Scientist: How does an antibody grip a mostly helical patch rich in leucine, isoleucine and phenylalanine, with few polar groups to guide it? That is the problem posed by this bacterial DUF385 domain-containing protein.

The target is: MIWRLFINPITIFILKSPLHYLLSHFFIVLHVEGKKTRKKYFIPVSFFEHKKGLLSCVTDKPNIWWRNLTDVEEIKILFKGKEVCSKINIEADDFEYIFPKLNALFTHSRIDGFFGQVGYKNGKPIKEDAEGAAKRMVLIELDFSES

The starting antibody Fv is: VH: QVQLPESGPRLVKPSETLSLTCSVSGESSEYYELYWTWIRQHPGKGLEWIGNIYSNGNTNYSPSLKTRLTISIDTSKNQFYLRLNSATAADTAVYYCARGVSIIMKGKILFDVIDVWGQGTTVTVSS VL: DIVMTQSPLSLPVTPGEPASISCRSSQSVLNIFAYNELDWYLQKPGQSPQLLIYLADLRFSGVPDRFSGSGSGTYFTLKISRVEAEDVGVYYCMQSLQYPFTFGQGTKVEIK

Colleague: All structures and binding changes here are computed, not measured. Numbering is sequential along each chain, and antibody residues are marked heavy or light. Each variant is built on the best design so far, the template.

Scientist: Take heavy R99V with light L58H+R59Y. Heavy Arg99 grazes target Leu19, light Leu58 rests on target His25 and Phe26, and light Arg59 brushes that histidine. Is this harmful or helpful?

Colleague: Very harmful, by prediction. No reliable pose emerges, so the responsible mutation is unclear.

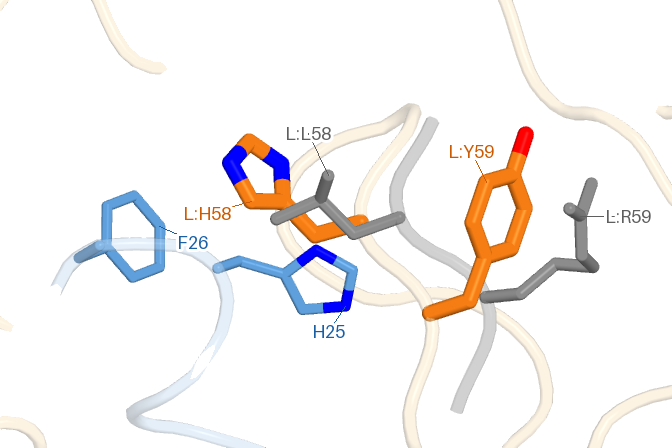
Light L58H+R59Y overlaid on the template pose near target His25 and Phe26, with old side chains gray, new ones orange and target residues blue. Dashes in these pictures mark polar contacts in a single prediction; only those that persist from model to model count as bonds in the text.

Scientist: How does heavy Y31L+K108P with light Y54Q alter recognition? Heavy Tyr31 meets target Ile14, heavy Lys108 meets target Phe114, and light Tyr54 touches target Leu22 while hydrogen-bonding to the target's Tyr21 backbone.

Colleague: Predicted recognition worsens sharply, leaving the new contacts uncertain. Proline may distort heavy CDR-H3, though both tyrosines are lost too.

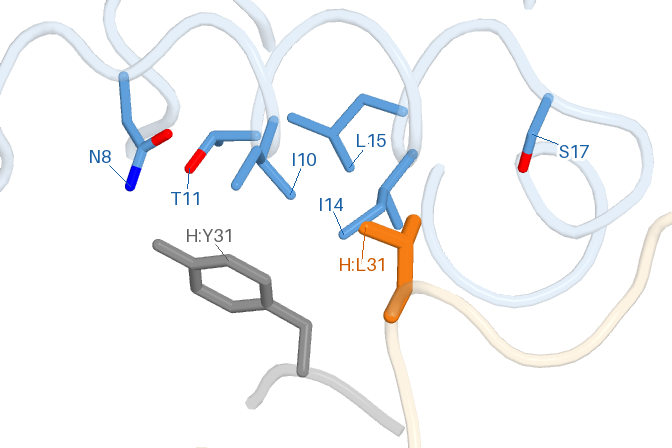
Heavy Y31L overlaid near target Ile10 and Ile14.

Scientist: Heavy Met105 contacts target Phe27, Ile111 and Phe115; light Leu58 covers target His25 and Phe26; light Phe60 meets target Leu22. Is heavy M105Y with light L58F+F60D better, worse or the same?

Colleague: About the same in the prediction, so the template stays. Heavy Tyr105 adds target Ser46, light Phe58 keeps both partners, and light Asp60 only grazes target Tyr21. Elsewhere, heavy Tyr32 gains target Leu23 and light Tyr54 hydrogen-bonds to target His25. These gains may offset the lost phenylalanine packing.

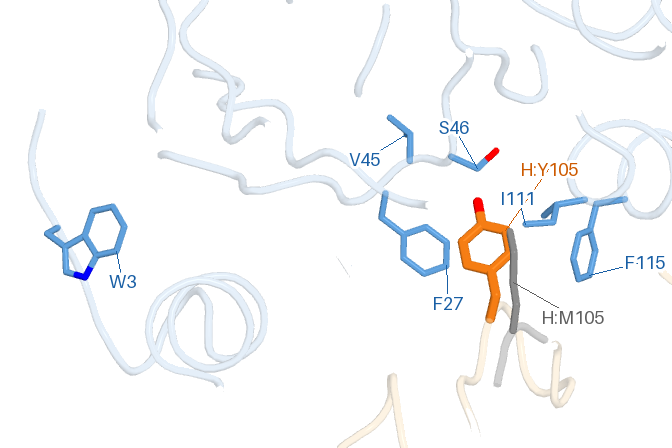
Heavy M105Y among target Phe27, Ser46, Ile111 and Phe115.

Scientist: Heavy Tyr32 lies against target Ile14 and Leu19, heavy Ile103 against target Leu23, and light Phe60 against target Leu22. Is binding lower or higher after heavy Y32R+I103Y with light F60T?

Colleague: Predicted binding is far lower, with no dependable pose. Added charge and bulk may fit poorly among these leucines.

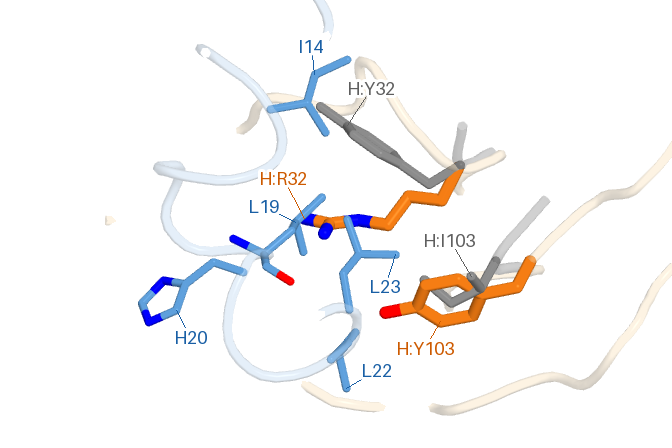
Heavy Y32R+I103Y overlaid near target Ile14, Leu19 and Leu23.

Scientist: Does heavy Y32D+L110I with light L58G harm or help? The old residues touch, respectively, target Ile14 and Leu19, target Ile111, and target His25 and Phe26.

Colleague: It harms the modelled complex greatly, and placement becomes uncertain. Aspartate is costly to bury and glycine has no side chain, so hydrophobic contact probably suffers.

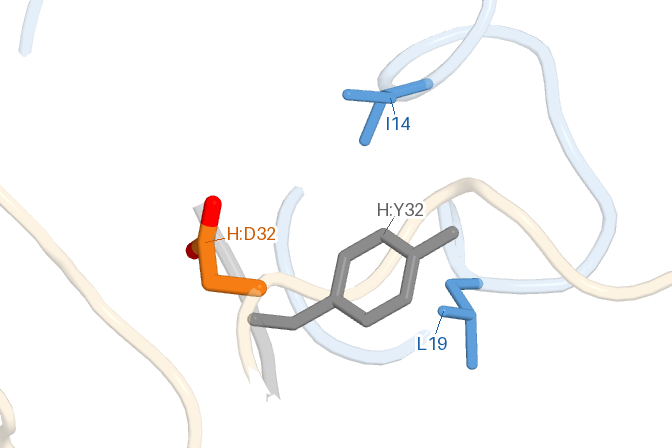
Heavy Y32D overlaid near target Ile14 and Leu19.

Scientist: Heavy Ile103 touches target Leu23, light Phe33 target Phe114, and light Leu58 target His25 and Phe26. What does heavy I103N with light F33I+L58N do to recognition?

Colleague: It is predicted to worsen greatly, without a convincing pose. The asparagines may give up water without finding hydrogen-bond partners.

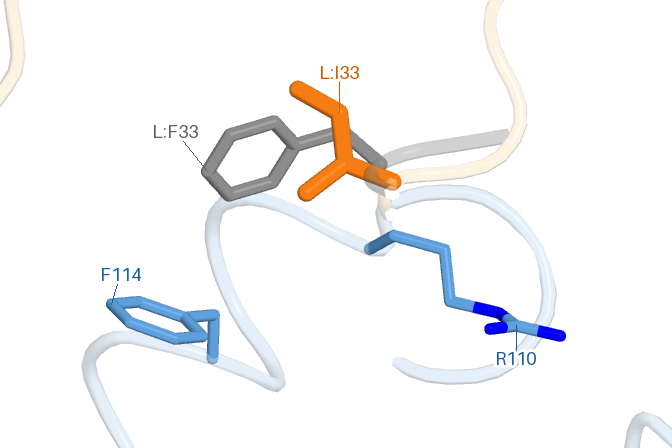
Light F33I overlaid near target Arg110 and Phe114.

Scientist: How does heavy I103V+L110E+D115N compare with the template? Heavy Ile103 and Leu110 contact target Leu23 and Ile111 respectively, while heavy Asp115 skims target Leu19 and Leu22.

Colleague: It is computed to be far worse, with contacts unresolved. Glutamate facing a nonpolar isoleucine is a plausible cause, but it isn't tested alone.

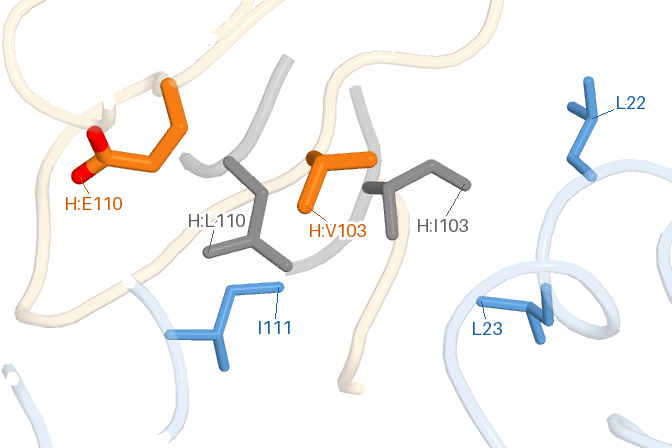
Heavy I103V+L110E overlaid near target Leu22, Leu23 and Ile111.

Scientist: Light Phe33 meets target Phe114, light Arg59 grazes target His25, and light Ser61 meets target Tyr21. Does binding fall or rise after light F33V+R59S+S61H?

Colleague: Expected binding falls steeply, and no pose is trustworthy. Valine may be too short to replace the aromatic contact.

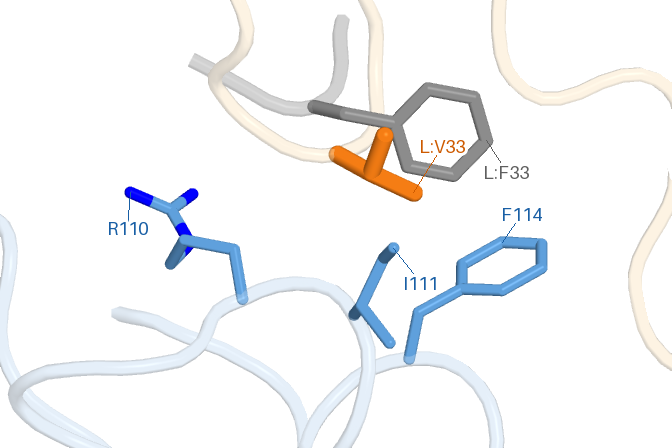
Light F33V with target Arg110, Ile111 and Phe114.

Scientist: Is light Y35L+Y54H+L58I harmful or helpful? Light Tyr35 contacts target Phe26 and Ile111, light Tyr54 target Leu22 and the Tyr21 backbone, and light Leu58 target His25 and Phe26.

Colleague: Helpful, by prediction, and this becomes the template. Light Leu35 keeps target Phe26, light Ile58 keeps target His25, and light His54 loses the hydrogen bond and just brushes target Leu22. These sparser contacts don't explain the gain.

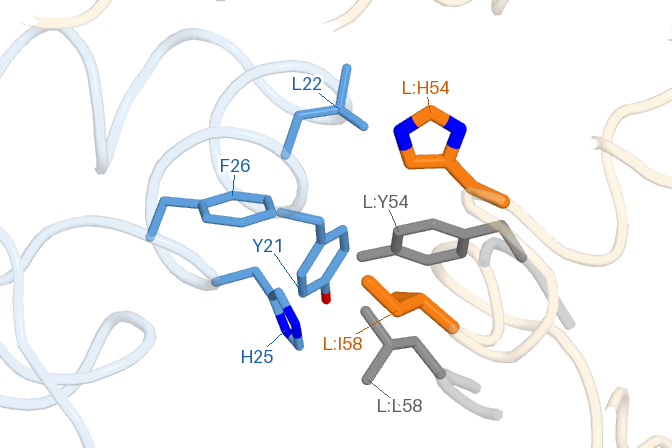
Light Y54H+L58I with target Tyr21, Leu22, His25 and Phe26.

Scientist: How does heavy S29G+Y32P+D115H affect recognition? Heavy Ser29 has no steady partner, heavy Tyr32 rests on target Leu19, and heavy Asp115 grazes target Leu19 and Leu22.

Colleague: Modelled recognition deteriorates badly, with no settled pose. Proline removes a ring and may bend heavy CDR-H1.

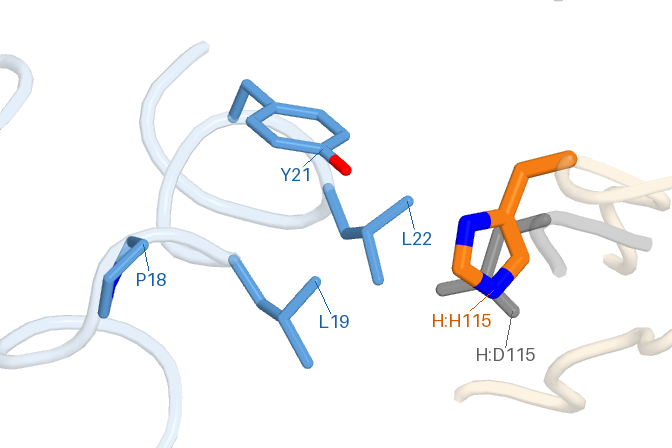
Heavy D115H with target Pro18, Leu19, Tyr21 and Leu22.

Scientist: Heavy Tyr31 now touches target Pro44, heavy Arg99 skims target Leu19, and heavy Leu110 meets target Ile111. Is heavy Y31F+R99G+L110R better, worse or the same?

Colleague: Far worse in the prediction, and its contacts are unclear. Arginine may suit that isoleucine poorly, and glycine may loosen the loop.

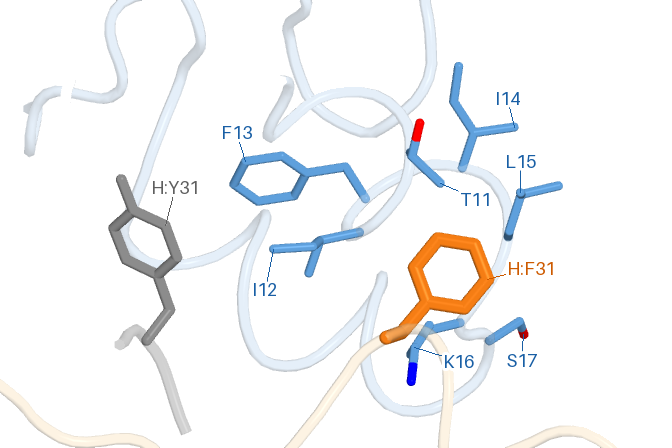
Heavy Y31F overlaid near target Phe13 and Ile14.

Scientist: Is binding lower or higher after heavy Y31W with light L35T+L55R? Heavy Tyr31 contacts target Pro44, and both light leucines contact target Phe26.

Colleague: Computed binding is much lower, without a reliable placement. Polar replacements probably make poor neighbours for that phenylalanine.

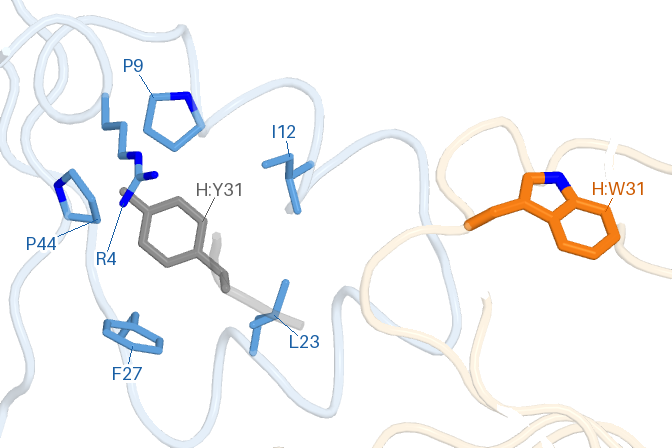
Heavy Y31W overlaid near target Leu23, Phe27 and Pro44.

Scientist: Light Phe33 now spans target Ile111, Phe114 and Phe115; light Ile58 meets target His25, and light Ser61 target Tyr21. Does light F33S+I58P+S61R harm or help?

Colleague: The predicted harm is large, and the pose is uncertain. Serine likely cannot cover that hydrophobic cluster, while proline may strain light CDR-L2.

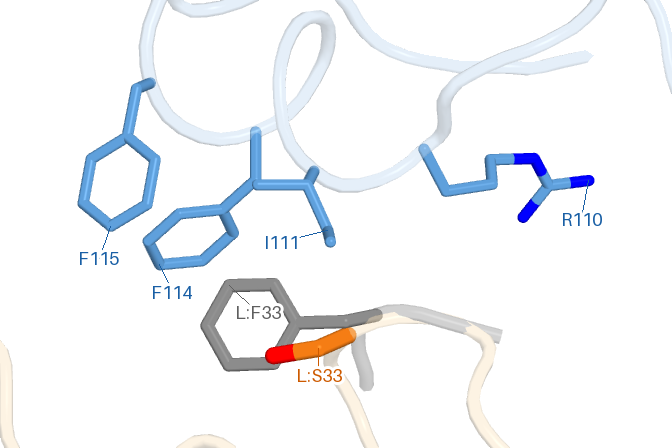
Light F33S overlaid near target Ile111, Phe114 and Phe115.

Scientist: Heavy Lys108 lies along target Phe114 and Phe115, heavy Phe111 touches target Phe26, and light Ile58 target His25. How does heavy K108Y+F111H with light I58L alter recognition?

Colleague: Predicted recognition improves, making this the template, with light Leu58 restored. Each position keeps its partners, while heavy Ile103 and Leu110 gain target Phe26 and heavy Asp115 settles against target Leu22. Tyrosine may suit the paired phenylalanines better than lysine, though no mutation earns sole credit.

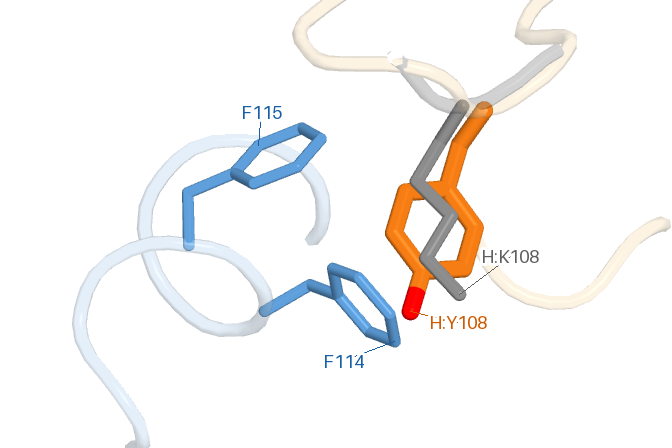
Heavy K108Y with target Phe114 and Phe115.

Scientist: Heavy Val101 contacts target Leu19 and Leu22, heavy Lys106 meets target Phe115, and heavy Asp112 has no lasting target contact. How does heavy V101F+K106R+D112S compare?

Colleague: It is modelled as far worse, with no clear pose. Phenylalanine may overcrowd the valine's space.

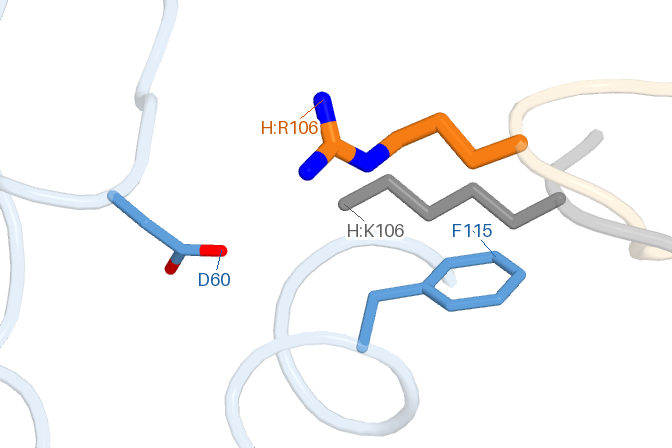
Heavy K106R overlaid near target Asp60 and Phe115.

Scientist: Heavy Leu110 touches target Phe26 and Ile111; light Phe33 covers target Ile111, Phe114 and Phe115; light Phe60 meets target Leu22. Does heavy L110M with light F33I+F60I lower or raise binding?

Colleague: It greatly lowers predicted binding, leaving no dependable contacts. All the replacements are hydrophobic, which suggests that shape matters too.

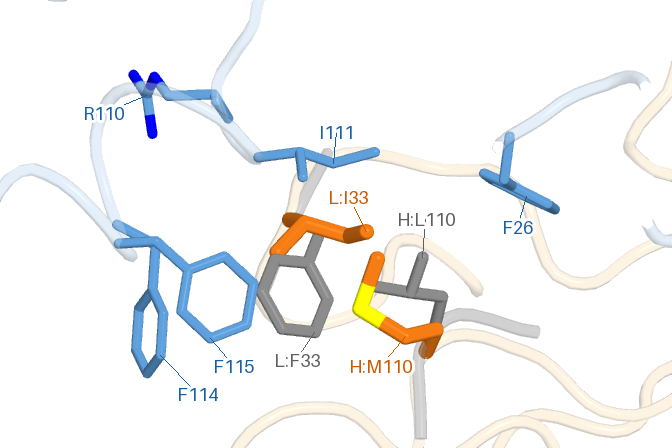
Light F33I and heavy L110M overlaid near target Phe26, Ile111, Phe114 and Phe115.

Scientist: Which design is best overall?

Colleague: The one carrying heavy K108Y+F111H and light Y35L+Y54H. It is predicted to be far better than the start, with moderate confidence in its interface.

Its sequence is: VH: QVQLPESGPRLVKPSETLSLTCSVSGESSEYYELYWTWIRQHPGKGLEWIGNIYSNGNTNYSPSLKTRLTISIDTSKNQFYLRLNSATAADTAVYYCARGVSIIMKGYILHDVIDVWGQGTTVTVSS VL: DIVMTQSPLSLPVTPGEPASISCRSSQSVLNIFALNELDWYLQKPGQSPQLLIHLADLRFSGVPDRFSGSGSGTYFTLKISRVEAEDVGVYYCMQSLQYPFTFGQGTKVEIK

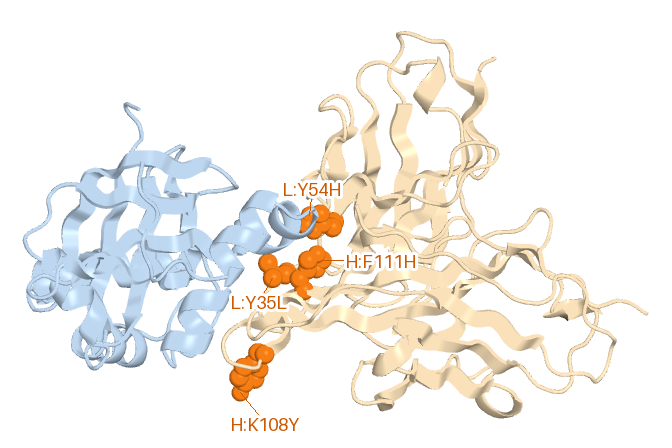
The whole final complex, with target pale blue, antibody pale orange and side chains differing from the start as orange spheres.

Scientist: What does this target want from a binder?

Colleague: The predictions favor closely fitted hydrophobic cover. Heavy Tyr32 and the aliphatic heavy Val101 and Ile103 cover target Leu19, Leu22 and Leu23, while heavy Tyr31 reaches target Ile10, Phe27 and Pro44. Heavy Leu110 and His111 join light Leu35 and Leu55 around target Phe26. Aromatic rings at light 33 and heavy 108 meet target Phe114 and Phe115, with heavy Met105 alongside.

There seems to be some latitude: light 58 accepts leucine, isoleucine or phenylalanine in the combinations tried, and light 54 can do without its hydrogen bond. Since mutations always come in groups, individual preferences remain inferences. Still, the predictions favor avoiding loop prolines, new charges at heavy 32, heavy 110 or light 55, and loss of the ring at light 33. Even conservative swaps at heavy 31, 103 and 110 deserve caution.